An isoleucine on one strand of the target, an SCP2 sterol-binding domain-containing protein from Bacillaceae, is where CDR1 and CDR3 of the starting nanobody converge. None of the binders described here has been made or assayed, so every structure and binding effect is a prediction.

Target sequence: MFIVTECMELSLFLNEFNNRFVQNSHLNLLLPNQAIIVNFESNKEKVQVVLTARGLELSNRQQSPADISLGAEPQQFYELLSGKEKLQKLISRQSIICQGKFRYILLLESLFALNIKGEGEEKNA

Starting nanobody: EVQLVESGGGLVQAGESLRLSCAASGSTVNLKRPGWYRQPPGKQREGVAAIINEGDNDYAESVKGRFAISKANAKNTVYLQMNSLRPEDTAVYYCKVAEGFRFYWGQGTQVTVSS

The predicted pose of the binder on its target:
Amino acid sequence: MFIVTECMELSLFLNEFNNRFVQNSHLNLLLPNQAIIVNFESNKEKVQVVLTARGLELSNRQQSPADISLGAEPQQFYELLSGKEKLQKLISRQSIICQGKFRYILLLESLFALNIKGEGEEKNA
Amino acid sequence: EVQLVESGGGLVQAGESLRLSCAASGSTVNLKRPGWYRQPPGKQREGVAAIINEGDNDYAESVKGRFAISKANAKNTVYLQMNSLRPEDTAVYYCKVAEGFRFYWGQGTQVTVSS
């Protein structure tokens, strides 16, 4: 398939995550007043995400320094963003690189753990 | 740019041992997050062993007590000692390390264990 397929895969995971976040308004209580800039990097793609209480804004241009950076293969990002795997476990297994201030790491861990995909149905995977 | 080259694979009989090596080039820093993975015929790649922290290693349940991961930073090399090999250990073995926010993989080395 096209190179675009790789970009669409990560963006698809992030868009699905964003849709759940927006629909779950209680999660915005986890966020500080200012935007949090998060980098997602794989071997083929870098996506910068601006996280606010209103949702995630995706950019393929790396214009701002990130508050926190994550590095993983696309499969691990899928597992993380769909809630199939916890950030702590991916870190402990050396499957994800996670760097930033500790408070942002804890915030993202909570957000990923609470904004999970589906309610036990395989269709949502 | 980090490049990894595996060696030490081959054909062995069940019960024998092999030692795999993974030599890294293109980086002068310590090997970070080293691990070994394998892909059995017709199956998905699976984790085998990883160095989590100095002196703290993780192993797949099927290889605990038989396999040992180690590294020699001075030689920029990761090792996998495989003892008491079984036919189900037959797979292509890959090493993995991290540099920056990326993971790098070797090309793989074939291990075939005959009964």

Numbering runs sequentially along each chain and follows no antibody scheme. The isoleucine is target Ile97, contacted by binder Arg33, Phe101 and Phe103, while binder Arg102 forms a salt bridge with target Glu41. Each step mutates the baseline, the best design so far.

## Step 1: CDR1 and CDR2

With R33Y/D58Y, predicted binding is stronger. In CDR1, binder Arg33 meets only target Ile97, whereas Tyr33 also lies against target Gln94, a broad ring plausibly suiting both neighbors. The backbone of binder Ile51 gains a hydrogen bond to that glutamine, and binder Phe103 loses touch with it. CDR2 position 58 makes no lasting contact before or after. Both mutations enter the baseline.

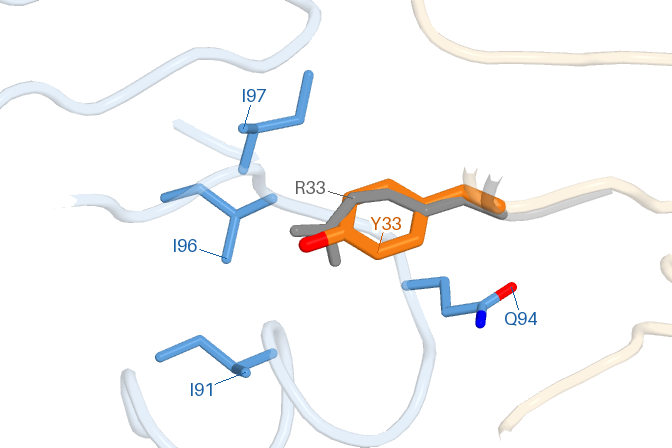
R33Y near target Gln94 and Ile97, with the old side chain in gray, the new one in orange and target residues in blue. The close-ups each come from a single predicted structure, whose polar contacts are dashed; the description keeps to bonds found in a majority of the models.

## Step 2: Positions 52 and 53

The calculation favors I52K/N53S, and this CDR2 pair is carried forward. Binder Ile52 rests against target Gln94, while Lys52 only grazes it and target Ser92. Binder Ser53 forms a backbone hydrogen bond to Gln94 that Asn53 lacks, and binder Phe103 reaches target Glu73. Polar side chains may suit this polar patch, although the two effects cannot be separated.

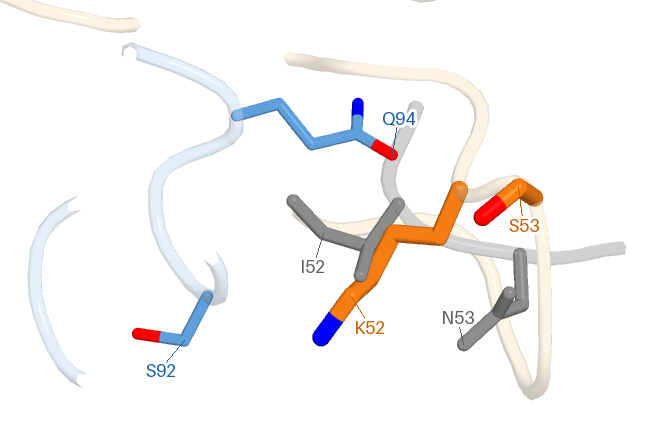
I52K/N53S beside target Ser92 and Gln94.

## Step 3: Positions 56 and 96

D56I/K96R is expected to help and becomes the baseline. In CDR3, binder Lys96 only brushes target Gln94, but Arg96 hydrogen-bonds to its backbone, perhaps through greater reach and additional donor groups. CDR2 position 56 has no steady contact in either form, and the new contacts of binder Ser53 and Phe103 from step 2 disappear.

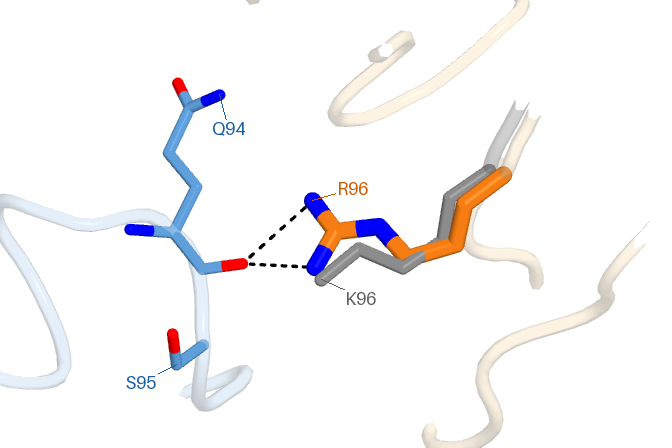
K96R next to target Gln94 and Ser95.

## Step 4: CDR1 and CDR3

Predicted binding is much weaker for K32Y/Y33N/F101Y. Binder Asn33 keeps only marginal contact with target Gln94 and Ile97, which the tyrosine covers. In CDR3, Tyr101 retains the phenylalanine's contacts with target Glu41, Ser69, Gly71 and Ile97 but loses target Gln99. Binder position 32 stays off the interface. Reduced packing at either 33 or 101 could account for the drop.

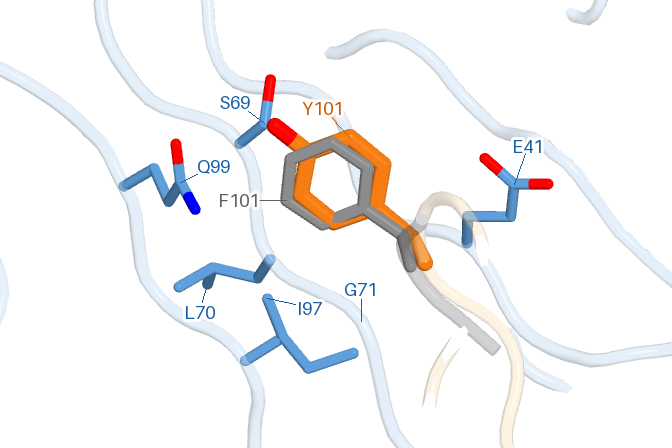
F101Y among target Glu41, Ser69, Gly71, Ile97 and Gln99.

## Step 5: Positions 102 and 103

R102K/F103M is strongly disfavored by the calculation. Binder Lys102 still touches target Asn43 but, despite its charge, lacks the arginine's salt bridge to target Glu41. Binder Met103 leaves target Ser95 and Ile96, keeps Ala72 and Ile97, and picks up Glu73 and a backbone hydrogen bond to Asn43. Binder Lys52 also loses target Gln94. New contacts from binder Tyr37 and Trp105 apparently do not compensate.

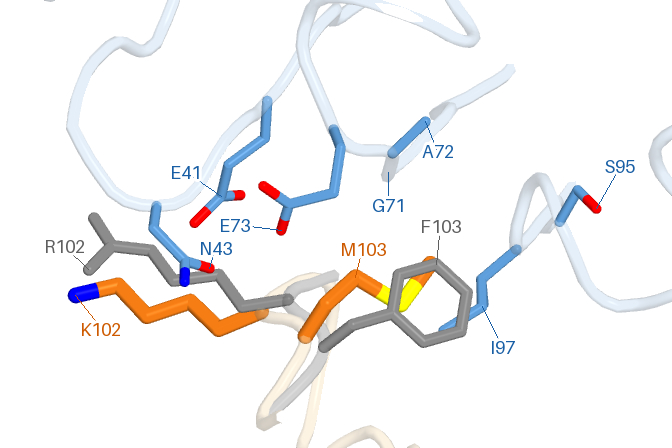
R102K/F103M with target Glu41, Asn43, Ala72, Glu73 and Ile97.

## Step 6: Positions 33 and 103

Y33F/F103D is expected to hurt severely. The variant cannot be placed reliably on the target, so its contacts are unknown. Position 33 loses only a hydroxyl, whereas position 103 trades a ring lying against target Ala72, Ser95, Ile96 and Ile97 for a small, charged group. Aspartate on this largely nonpolar surface is the likelier cause.

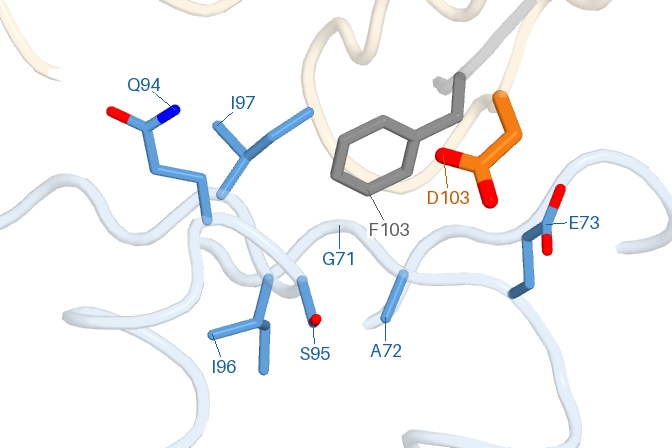
F103D laid onto the earlier design's pose, near target Ala72, Glu73, Ser95, Ile96 and Ile97.

## Step 7: Positions 96 and 100

R96K/G100H weakens predicted binding. Binder Lys96 gives up the arginine's hydrogen bond to the backbone of target Gln94. In CDR3, His100 skims target Ile97 just as glycine does, so the added bulk brings no evident return.

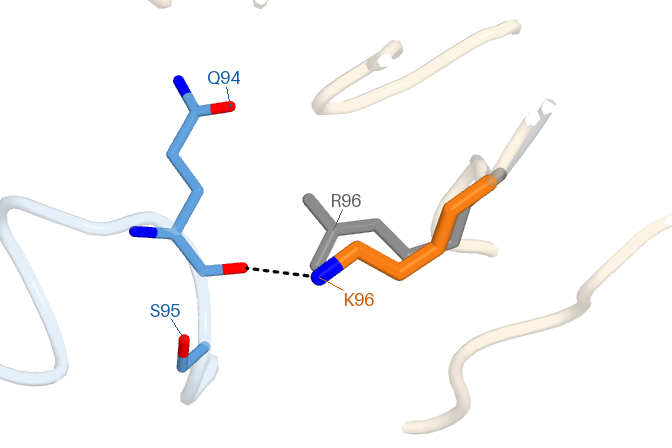
R96K beside target Gln94 and Ser95.

## Step 8: Positions 96 and 101

The calculation disfavors R96K/F101L. This time binder Lys96 keeps the bond to the target Gln94 backbone, Leu101 meets the same target residues as phenylalanine, and binder Phe103 regains Gln94. The contacts do not explain the decline.

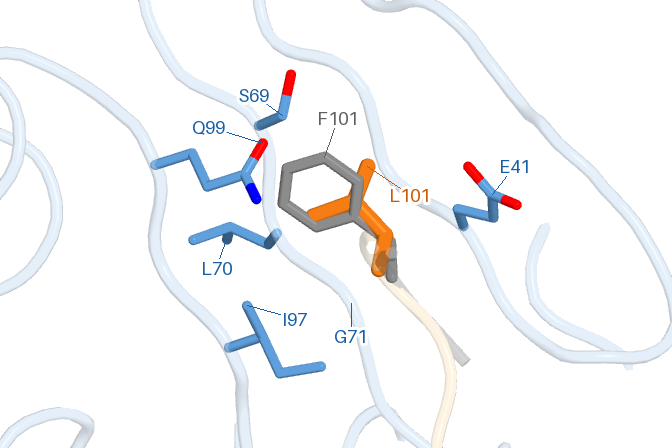
F101L against target Glu41, Ser69, Gly71, Ile97 and Gln99.

## Step 9: Positions 33 and 96

For Y33L/R96K, predicted binding is weaker. Binder Leu33 touches target Gln94 but no longer Ile97, while Lys96 preserves the bond to the Gln94 backbone. Leucine may be too short to span both residues, though the lysine could share responsibility.

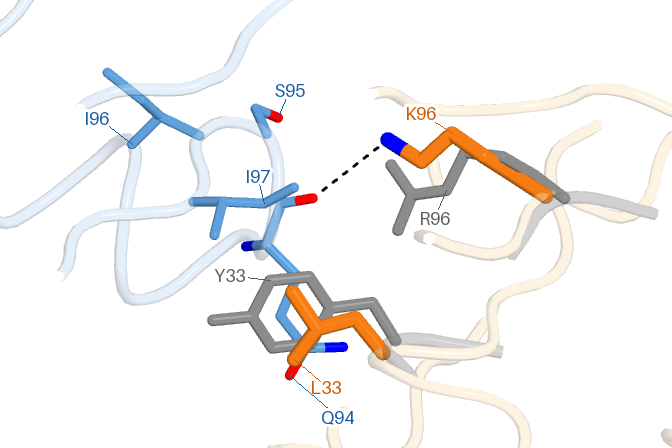
Y33L/R96K near target Gln94 and Ile97.

## Step 10: Positions 53 and 100

S53R/G100K leaves predicted binding essentially unchanged and is not adopted. Binder Arg53 loses the serine's faint contact with target Gln94, and Lys100 stays as peripheral to target Ile97 as glycine. Both positions seem to have room for long, charged side chains without profiting from them.

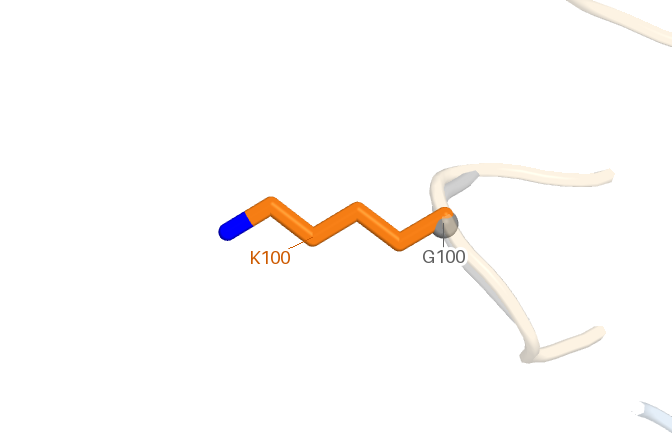
G100K, with no target residue close enough to be drawn.

## Step 11: Positions 33 and 101

Y33R/F101M is expected to hurt. Binder Arg33 keeps target Ile97 but hydrogen-bonds to target Gln94 in place of the tyrosine's packing. Binder Met101 retains the phenylalanine's partners and adds target Leu70. With little visibly lost, the contacts give no clear reason, although step 1 is consistent with a preference for tyrosine over arginine.

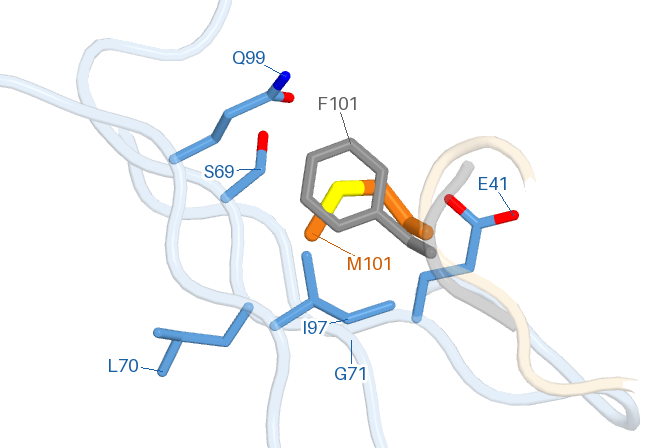
F101M among target Glu41, Ser69, Leu70, Gly71, Ile97 and Gln99.

## Step 12: Positions 33 and 52

Y33W/K52L is disfavored by the calculation. Binder Trp33 covers target Gln94 and Ile97 and extends to target Ile96, but binder Ala98 loses its contact with Ile97. Leu52 lies against target Gln94, as the lysine does. The larger ring may crowd its neighbor, or position 52 may prefer a polar tip.

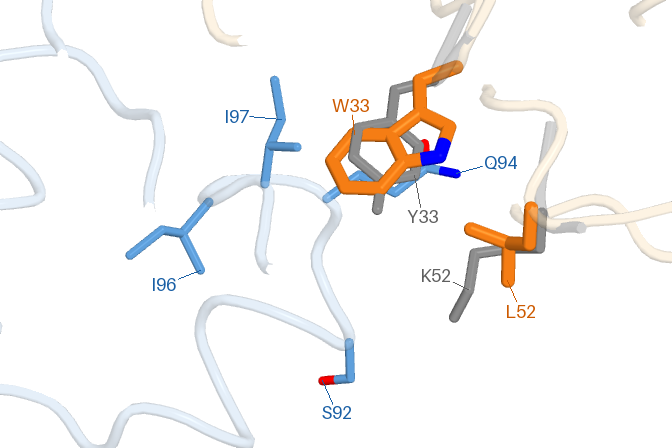
Y33W/K52L with target Ser92, Gln94, Ile96 and Ile97.

## Step 13: Positions 30, 99 and 101

N30G/E99Q/F101M strengthens predicted binding, and all three mutations join the baseline. Binder Met101 again adds target Leu70 to the phenylalanine's contacts, its flexible chain perhaps following the strand surface more closely. Framework Trp105 of the binder now meets target Glu73. Binder positions 30 in CDR1 and 99 in CDR3 have no stable contact before or after, but may act through loop shape or charge. Methionine cannot take sole credit, although its presence here points toward Y33R as the liability in step 11.

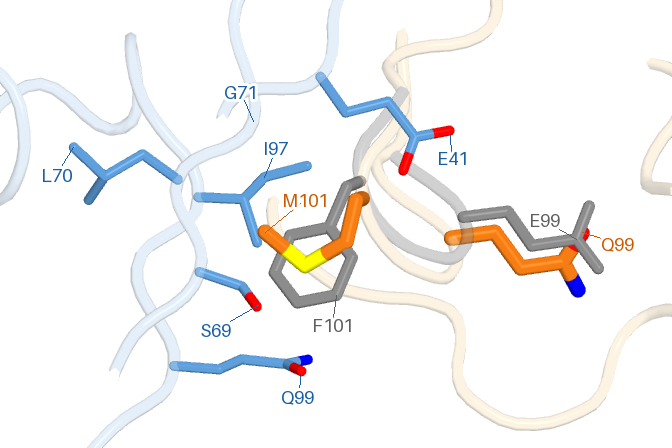
E99Q/F101M near target Glu41, Ser69, Leu70, Gly71, Ile97 and Gln99.

## Step 14: Positions 98 and 103

Predicted binding is far weaker with A98L/F103M. Binder Leu98 touches target Ile97 as alanine does, while Met103 loses target Ala72. Binder Arg96 gains a hydrogen bond to target Gln94, but the Ile51 bond to Gln94, the Lys52 bond to the target Ser92 backbone and the packing of Arg102 against target Glu41 all vanish. Such scattered losses suggest that extra bulk at 98 or the missing ring shifts the fit.

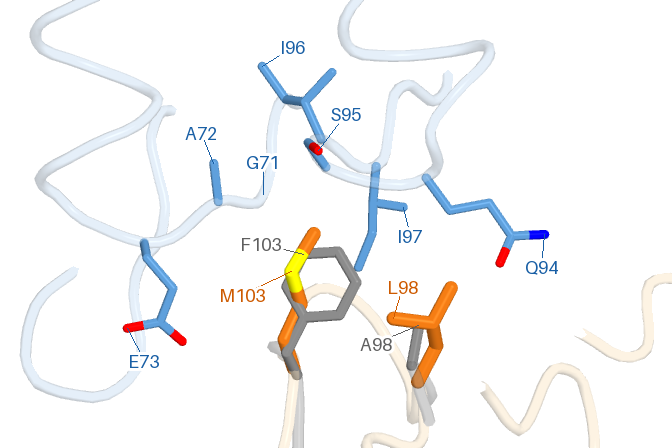
A98L/F103M beside target Ala72, Ser95, Ile96 and Ile97.

## Step 15: Positions 52 and 96

The calculation strongly disfavors K52I/R96K, which restores two starting residues. Binder Ile52 leans on target Gln94 and cannot replace the lysine's hydrogen bond to the target Ser92 backbone. Binder Lys96 keeps its bond to the Gln94 backbone, and Phe103 gains contact with that glutamine. The lost Ser92 bond is a plausible cause, but every variant carrying R96K also fares worse than its baseline.

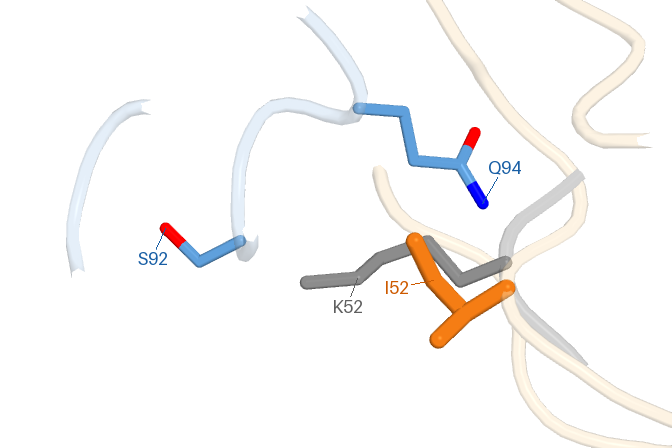
K52I next to target Ser92 and Gln94.

## Step 16: Positions 33 and 96 on the current baseline

Y33L/R96K, the pair from step 9, is now expected to hurt greatly. Binder Leu33 again misses target Ile97, and Lys96 again bonds to the target Gln94 backbone. Binder Phe103 gains Gln94, while Trp105 no longer lies against target Glu73, a further loss that may contribute to the larger penalty.

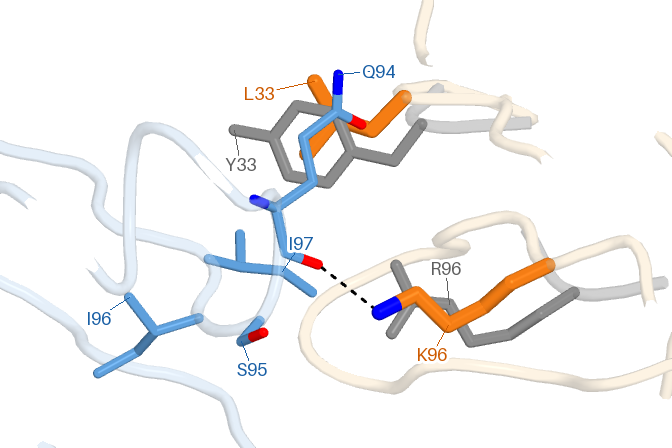
Y33L/R96K with target Gln94, Ser95, Ile96 and Ile97.

## Step 17: Positions 33, 51 and 96

Y33S/I51K/R96G makes predicted binding much weaker. Binder Ser33 reaches target Gln94 but not Ile97, and Gly96 has no side chain to bond with the Gln94 backbone. In CDR2, Lys51 keeps the isoleucine's main-chain bond to Gln94. Binder Met101 loses target Gly71, and Trp105 loses its hydrogen bond to target Glu73. New contacts from binder Tyr37 and Ala50 to target Gln94, and from Tyr58 to target Arg93, apparently cannot offset the two truncated side chains.

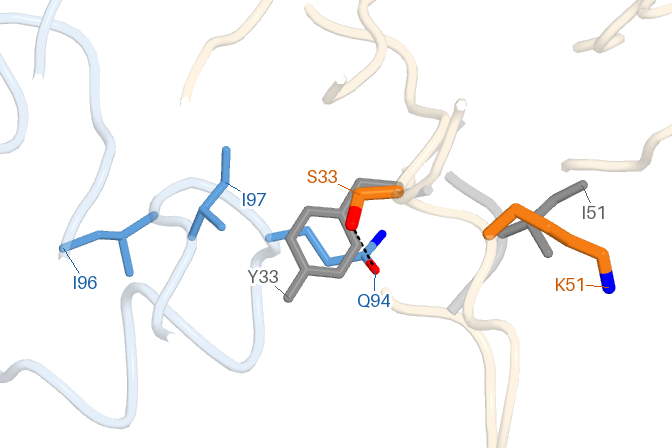
Y33S/I51K near target Gln94, Ile96 and Ile97.

## What the predictions favor

The best design is that of step 13, carrying N30G/R33Y/I52K/N53S/D56I/D58Y/K96R/E99Q/F101M. Its interface is modelled with confidence, and its predicted binding is far stronger than that of the start.

Final nanobody: EVQLVESGGGLVQAGESLRLSCAASGSTVGLKYPGWYRQPPGKQREGVAAIKSEGINYYAESVKGRFAISKANAKNTVYLQMNSLRPEDTAVYYCRVAQGMRFYWGQGTQVTVSS

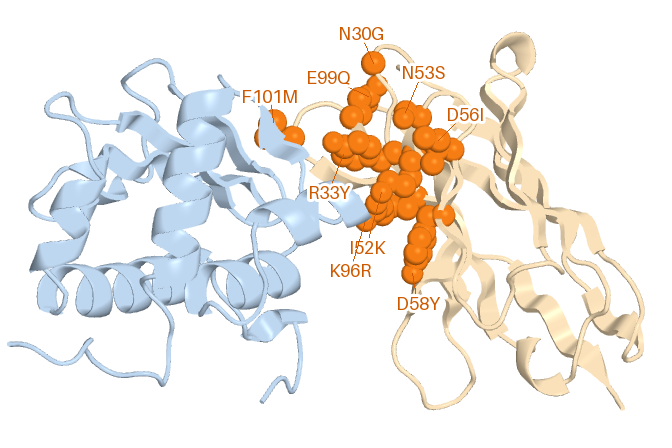
The final complex, with the target in pale blue, the binder in pale orange and side chains that differ from the start as orange spheres.

Because mutations always arrive in groups, single-position preferences are inferences. Around target Ile97, the predictions favor close packing by binder Tyr33, which also spans target Gln94, a small Ala98, a nonpolar Met101 across the neighboring strands, and an aromatic Phe103 against target Ala72, Ser95 and Ile96.

At the rim, they favor hydrogen-bond donors and a complementary charge. Binder Arg96 and Lys52 engage the target backbone at Gln94 and Ser92, the Ile51 main chain bonds to Gln94, and Trp105 bonds to target Glu73. Binder Arg102 pairs with target Glu41, despite the like charge of target Lys46 nearby.

The changes to avoid, on these predictions, are replacing the ring at binder position 103, shrinking or enlarging Tyr33, adding bulk at 98, making 52 nonpolar, and substituting lysine for arginine at 96 or 102.